# Fitting a nanobody loop to a DUF5666 domain

An exposed stretch of β-strand poses a mixed chemical problem: its backbone offers hydrogen bonds, while its side chains set greasy patches beside polar and charged groups. Our site was such a surface, on a DUF5666 domain-containing protein from a Vulcanimicrobiota bacterium. We modelled the target–binder complexes, so every structure and binding outcome here is a prediction rather than a measurement.

The target sequence: MKRSFFLLSAMLALAPSALWAHPSHTLSFSGRLVGIHYQQPSIDVRVGAKTLEVRVTPNTSIQRSGVFATLASLRLGDRVEVLAARSGKMLVAQSISAH

The starting nanobody: QVQLQESGGGLVQAGGSLTLSCAVSGLTVSTYLMGWFRQAPGKEREFVAAISAGRGSTYYTDSVKGRFTISRDNAKNTVFLQMNSLKPEDTAVYYCAASHINFSGSDQPDELYDYWGQGTQVTVSS

The predicted pose of the binder on its target:
Amino acid sequence: MKRSFFLLSAMLALAPSALWAHPSHTLSFSGRLVGIHYQQPSIDVRVGAKTLEVRVTPNTSIQRSGVFATLASLRLGDRVEVLAARSGKMLVAQSISAH
Amino acid sequence: QVQLQESGGGLVQAGGSLTLSCAVSGLTVSTYLMGWFRQAPGKEREFVAAISAGRGSTYYTDSVKGRFTISRDNAKNTVFLQMNSLKPEDTAVYYCAASHINFSGSDQPDELYDYWGQGTQVTVSS
């Protein structure tokens, strides 16, 4: 039990690249940036009649007008294209391209 | 203004085939994720099939793979569900739906979809 727990924890901490595979569900959409939440961090994107909250992580690729950027470079009202993975109720951005 | 109108439902014997159609106005089917869902009495509405915006990649729930085919005719602005080898458990109201969000998975939740038809009954007798 204890040895299995330590081996499992070490394996998960040093997990093979298969654990980095994308979830089975990805979403892509375009919309307007209507919220930026720096403490989450996350963004709110208006898509049609819906507003989607999308979590931002250190692995999220952000570009603005074709240049690599950070969350701080995004501005309310930007048109954004988002690629996200869904895990349960949460959307996690893989990439955000703003203009 | 957006309208989705299903047709082609009916009564069919097990092993038979039906083609459902979804005539769409107010949006262009090739630029939306288009899907089919079904709801049997006393059950939650479940995903059946979808065709993605743009490229037209298709997704199916496991229980219909190899039997059902989703397609679209962009010139007619119409989406189809060809249902073959029908089983009594396929009995349900079938709904056409459209989403602003392009989703690339086979377990598509119905809350992703923005526009819905009124449904067409499919009844498969043994």

Residues are numbered sequentially along each chain, without an antibody numbering scheme. The binder began by engaging through CDR3. Its H100 rested against target V47 and G48, I101 against L27, F29 and L52, and F103 against H25 and L27. Binder N102 and S104 paired with the backbone of target S28 and T26, while L112 and D114 held target K50.

Each candidate carried one edit to the parent sequence, the best design up to that point.

## 1. D114E

The CDR3 edit D114E made the binder a worse predicted partner. The aspartate had formed a salt bridge with target K50, and the glutamate candidate had no reliable pose. Since the charge was preserved, the extra methylene may have been the difficulty.

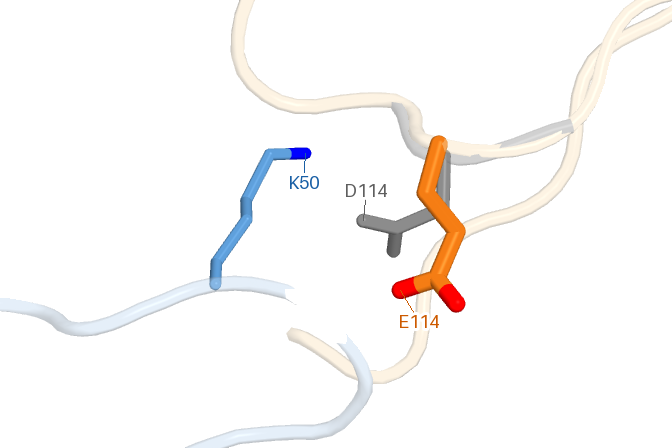
D114E overlaid on the parent's pose beside target K50, with the old side chain gray, the new one orange and target residues blue. The close-ups each come from a single predicted structure, whose polar contacts are dashed; the text goes by what most predictions agree on, which may be fewer bonds.

## 2. E111Q

Following E111Q, also in CDR3, predicted binding was reduced. The glutamate had only grazed target K50, and the amide version could not be placed confidently. Perhaps the negative charge offered longer-range attraction to the target's basic residues.

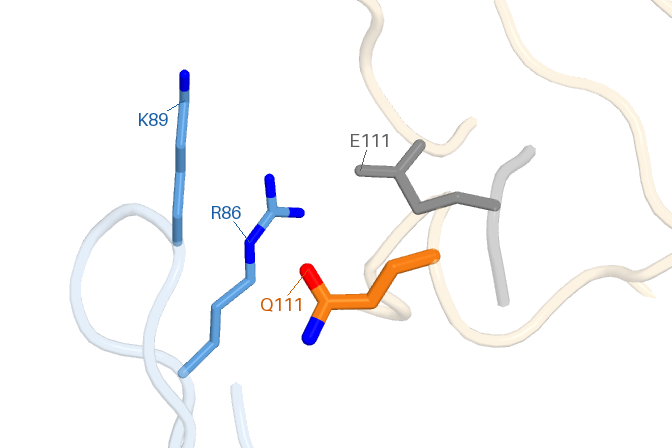
E111Q with target R86 and K89.

## 3. L33E

We evaluated L33E, in CDR1, and it helped predicted binding. Neither side chain touched the target steadily, although binder S104 gained a backbone hydrogen bond to target H25. The benefit was presumably indirect, and we carried E33 forward.

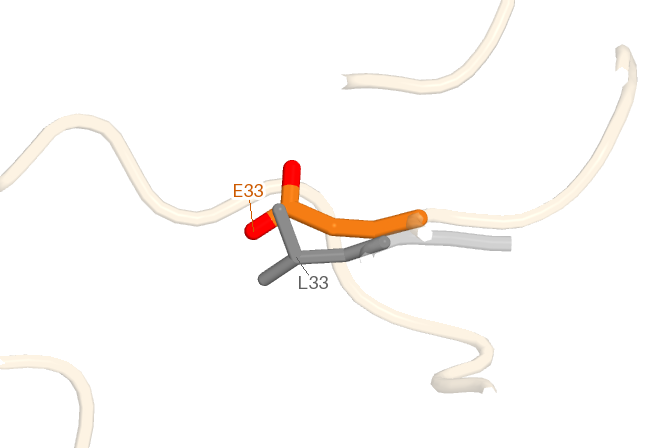
L33E, with no target residue near enough to draw.

## 4. N102V

In the model, N102V made the nanobody bind worse. This CDR3 position kept its backbone pairing with target S28. Binder E111 gained a salt bridge to target R86, but S104 lost its bond to target H25. A branched, nonpolar side chain may have been a poor neighbour for the serine.

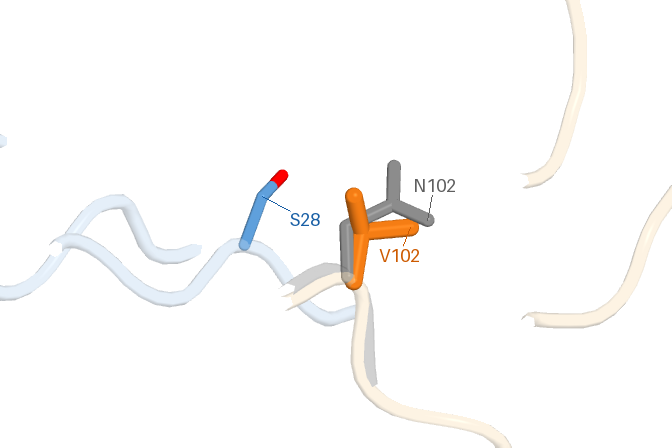
N102V with target S28.

## 5. Y113R

Following Y113R in CDR3, computed binding fell sharply. The tyrosine had merely brushed target K50, yet arginine left no dependable pose. So light a contact hardly explained the loss; the ring may have supported the loop itself.

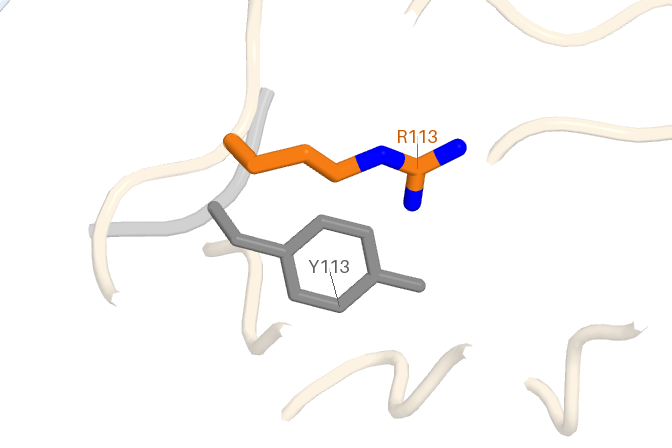
Y113R, with no target residue within drawing range.

## 6. G105K

Next came G105K in CDR3, which badly hurt predicted binding. Glycine had made only glancing contact with target H25, and the lysine candidate had no convincing placement. The loop may have needed glycine's flexibility or its small size.

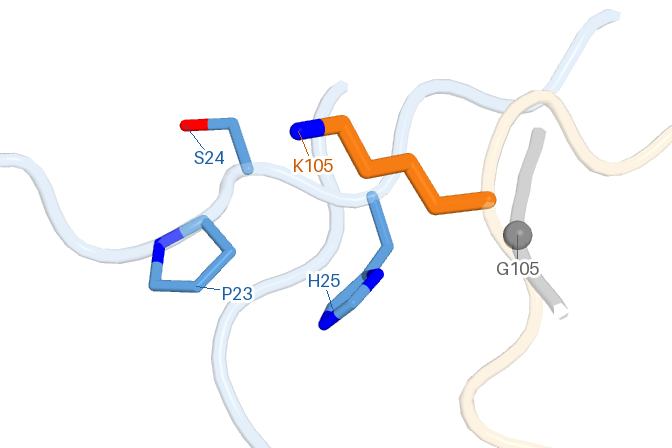
G105K with target P23, S24 and H25.

## 7. N102R

N102R made the binder a far worse partner in the prediction. Asparagine had paired with the backbone of target S28, whereas arginine gave no trustworthy pose. A long, positive side chain apparently suited this strand pairing even less than valine had.

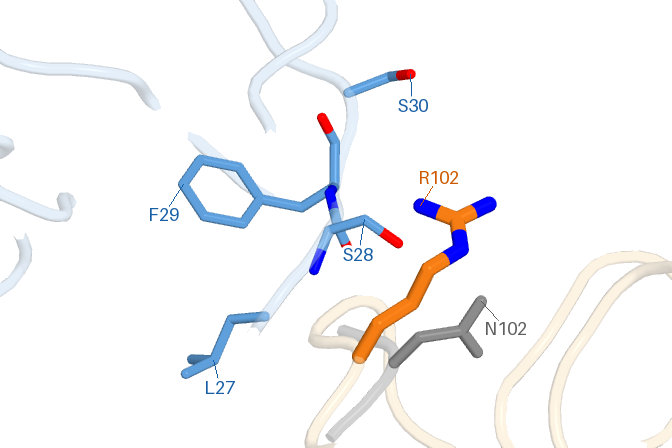
N102R overlaid on the parent's pose, with target L27, S28, F29 and S30.

## 8. S104Y

Following S104Y in CDR3, predicted binding was greatly enhanced. Serine had made several hydrogen bonds to target T26 and one to H25. Tyrosine kept only the backbone pairing with T26 from that set, but lay against target T26, L27 and S28 and hydrogen-bonded to S28.

The pose shifted as well. Binder D107 took over from F103 against target H25 and formed a salt bridge with target R86, which binder P109 now also touched. Broader coverage of the strand, together with these new contacts, probably outweighed the lost bonds. This candidate became the parent sequence.

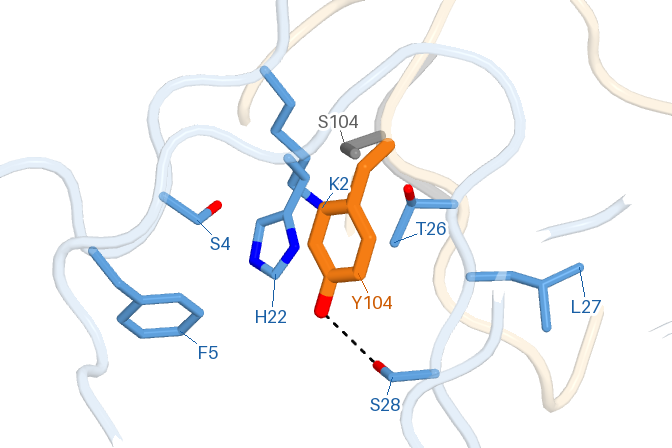
S104Y with the old binder overlaid on the new pose, showing target residues including T26, L27 and S28.

## 9. Y113E

When we evaluated Y113E, it severely hurt modelled binding. Tyrosine's faint contact with target K50 gave way to an uncertain pose, even though glutamate could in principle attract that lysine. Both charges had now fared poorly, suggesting that the tyrosine itself mattered.

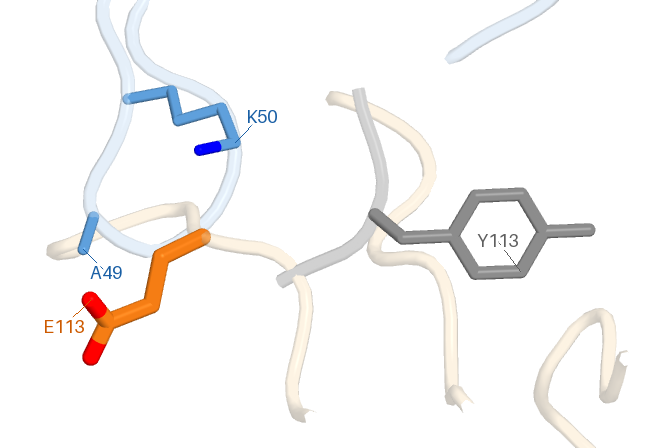
Y113E overlaid on the parent's pose, with target A49 and K50.

## 10. Y104Q

Y104Q was predicted to make the nanobody bind much worse. Glutamine retained the backbone pairing and packing with target T26, but lost the contacts with L27 and S28. Binder F103 returned to target H25, and D107 lost its bridge to target R86. Like serine, glutamine seemed unable to cover the strand as a ring could.

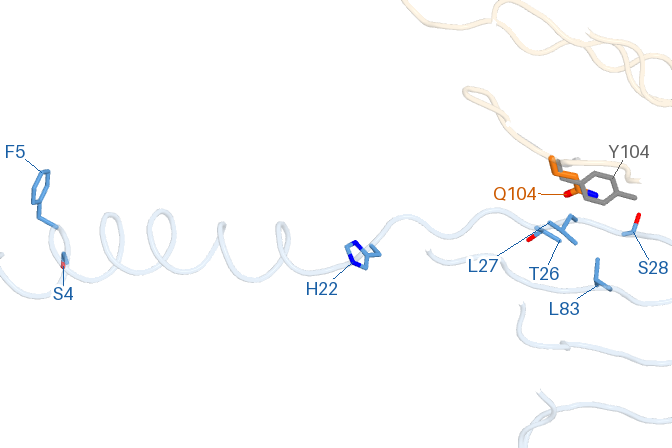
Y104Q with target residues including T26, L27, S28 and L83.

## 11. D114A

Following D114A, expected binding dropped steeply. In this parent the aspartate only skimmed target K50, and alanine made no lasting contact. Binder D107 also lost its hold on target H25 and R86. Taken with the glutamate result, this suggested that both charge and length mattered, perhaps for the loop's shape.

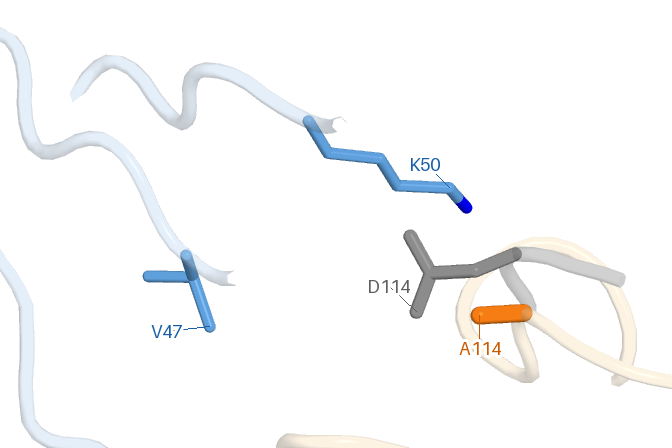
D114A with target V47 and K50.

## 12. I101V

We assessed I101V in CDR3, and it hurt predicted binding. Valine still touched target L27 and F29 but no longer reached L52. Binder F103 and Y104 picked up contacts with target H25, while D107 let go of H25 and R86. One carbon fewer probably left the hydrophobic patch underfilled.

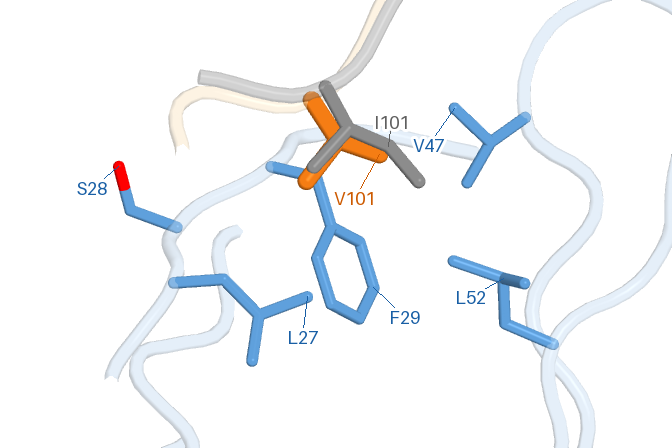
I101V with target L27, S28, F29, V47 and L52.

## 13. Y59F

The CDR2 edit Y59F made the modelled binding worse. Neither ring contacted the target consistently, yet the pose moved. Binder F103 and Y104 gained contacts with target H25, and the bridge from D107 to target R86 disappeared. The contacts did not reveal why removing this hydroxyl had such reach.

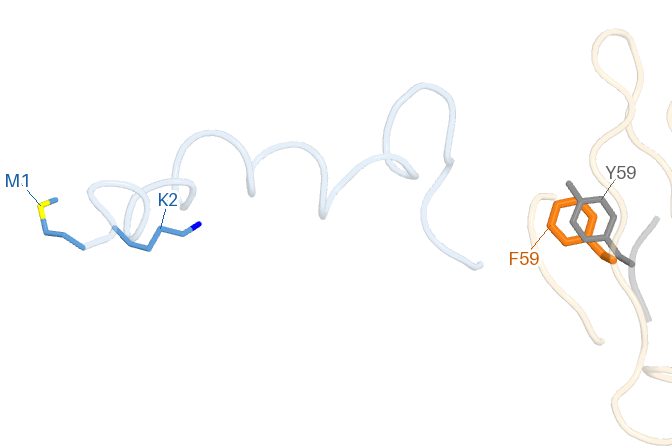
Y59F with target M1 and K2.

## 14. S57D

Following S57D, also in CDR2, predicted binding was reduced. Neither serine nor aspartate had a stable target contact. Binder D107 again lost target H25 and R86, while F103 settled against H25. Any effect of the added charge appeared to be indirect.

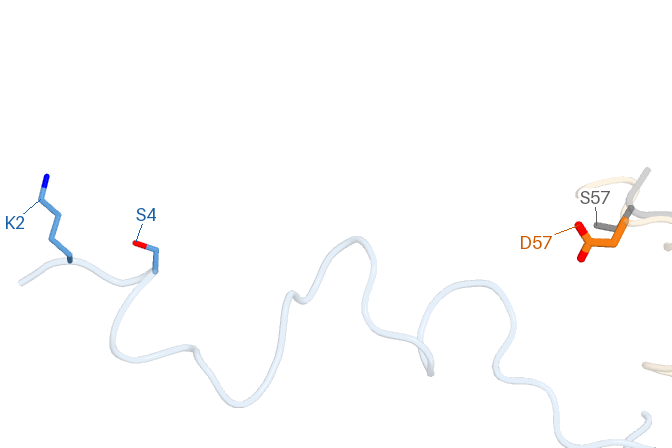
S57D with target K2 and S4.

## 15. N102Q

Evaluating N102Q, we found that it helped computed binding. In this parent, asparagine made both the backbone pairing and a further hydrogen bond with target S28; glutamine kept only the pairing. The contacts therefore did not explain the gain, though a neutral amide seemed to suit the position better than valine or arginine had in an earlier parent. We carried Q102 forward.

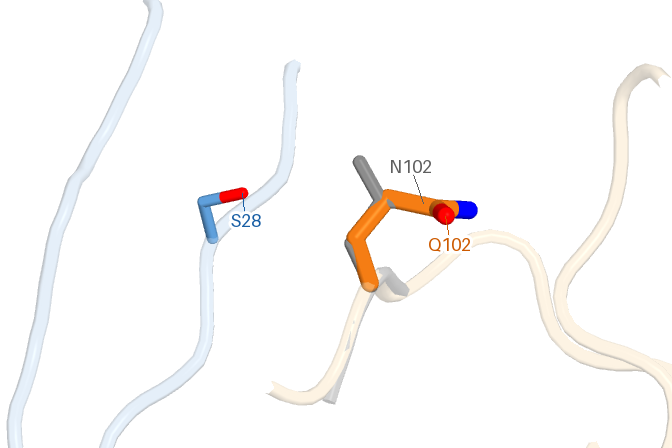
N102Q with target S28.

## 16. I101F

I101F left the nanobody a much worse predicted binder. Phenylalanine kept isoleucine's contacts with target L27, F29 and L52 and added V47, while binder D114 regained its salt bridge to target K50. More contacts did not mean a better fit. Alongside valine, the result suggested a patch particular about size and shape.

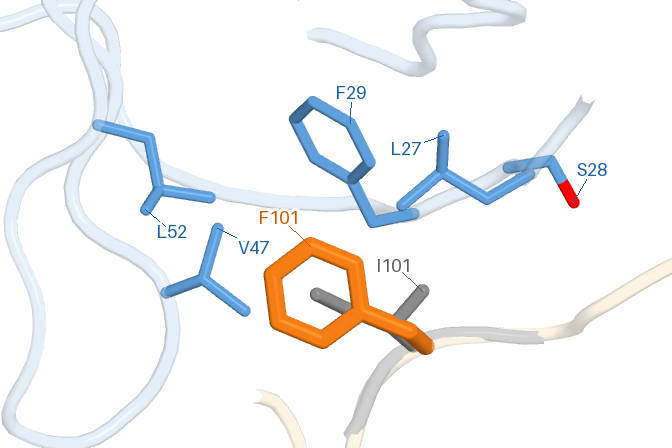
I101F with target L27, S28, F29, V47 and L52.

## What this target asks of a binder

The best design combined L33E, S104Y and N102Q. It had a confidently modelled interface and was predicted to bind far better than the starting nanobody.

Its sequence: QVQLQESGGGLVQAGGSLTLSCAVSGLTVSTYEMGWFRQAPGKEREFVAAISAGRGSTYYTDSVKGRFTISRDNAKNTVFLQMNSLKPEDTAVYYCAASHIQFYGSDQPDELYDYWGQGTQVTVSS

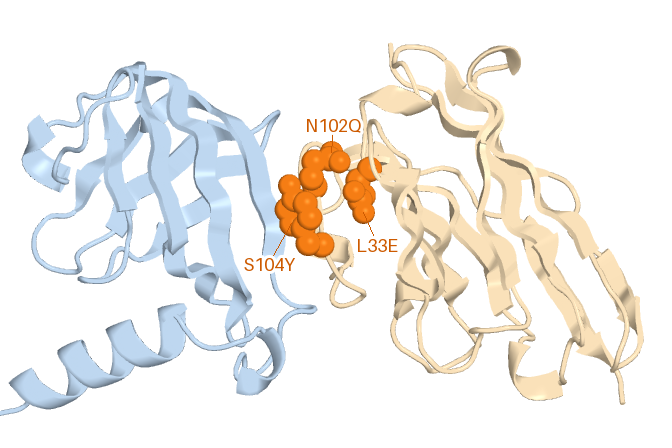
The whole final complex, with the target pale blue, the binder pale orange and the side chains that differ from the start as orange spheres.

The predictions favored a CDR3 that paired with the target's strand through the backbone of binder positions 102 and 104. They preferred a neutral amide at 102, glutamine above all, and tyrosine at 104 to cover target T26 through S28. At 101 they favored isoleucine, neither trimmed nor enlarged, against target L27, F29 and L52.

Binder H100 against target V47 and G48, F103 against L27, D107 bridging H25 and R86, and P109 against R86 completed the interface, although none was edited directly. Away from it, glutamate was preferred to leucine at binder position 33.

The predictions argued against lysine at 105, arginine or valine at 102, and either charge at 113. They also favored retaining the binder's E111, D114, S57 and Y59, whose replacement carried a cost even when they had little or no contact with the target.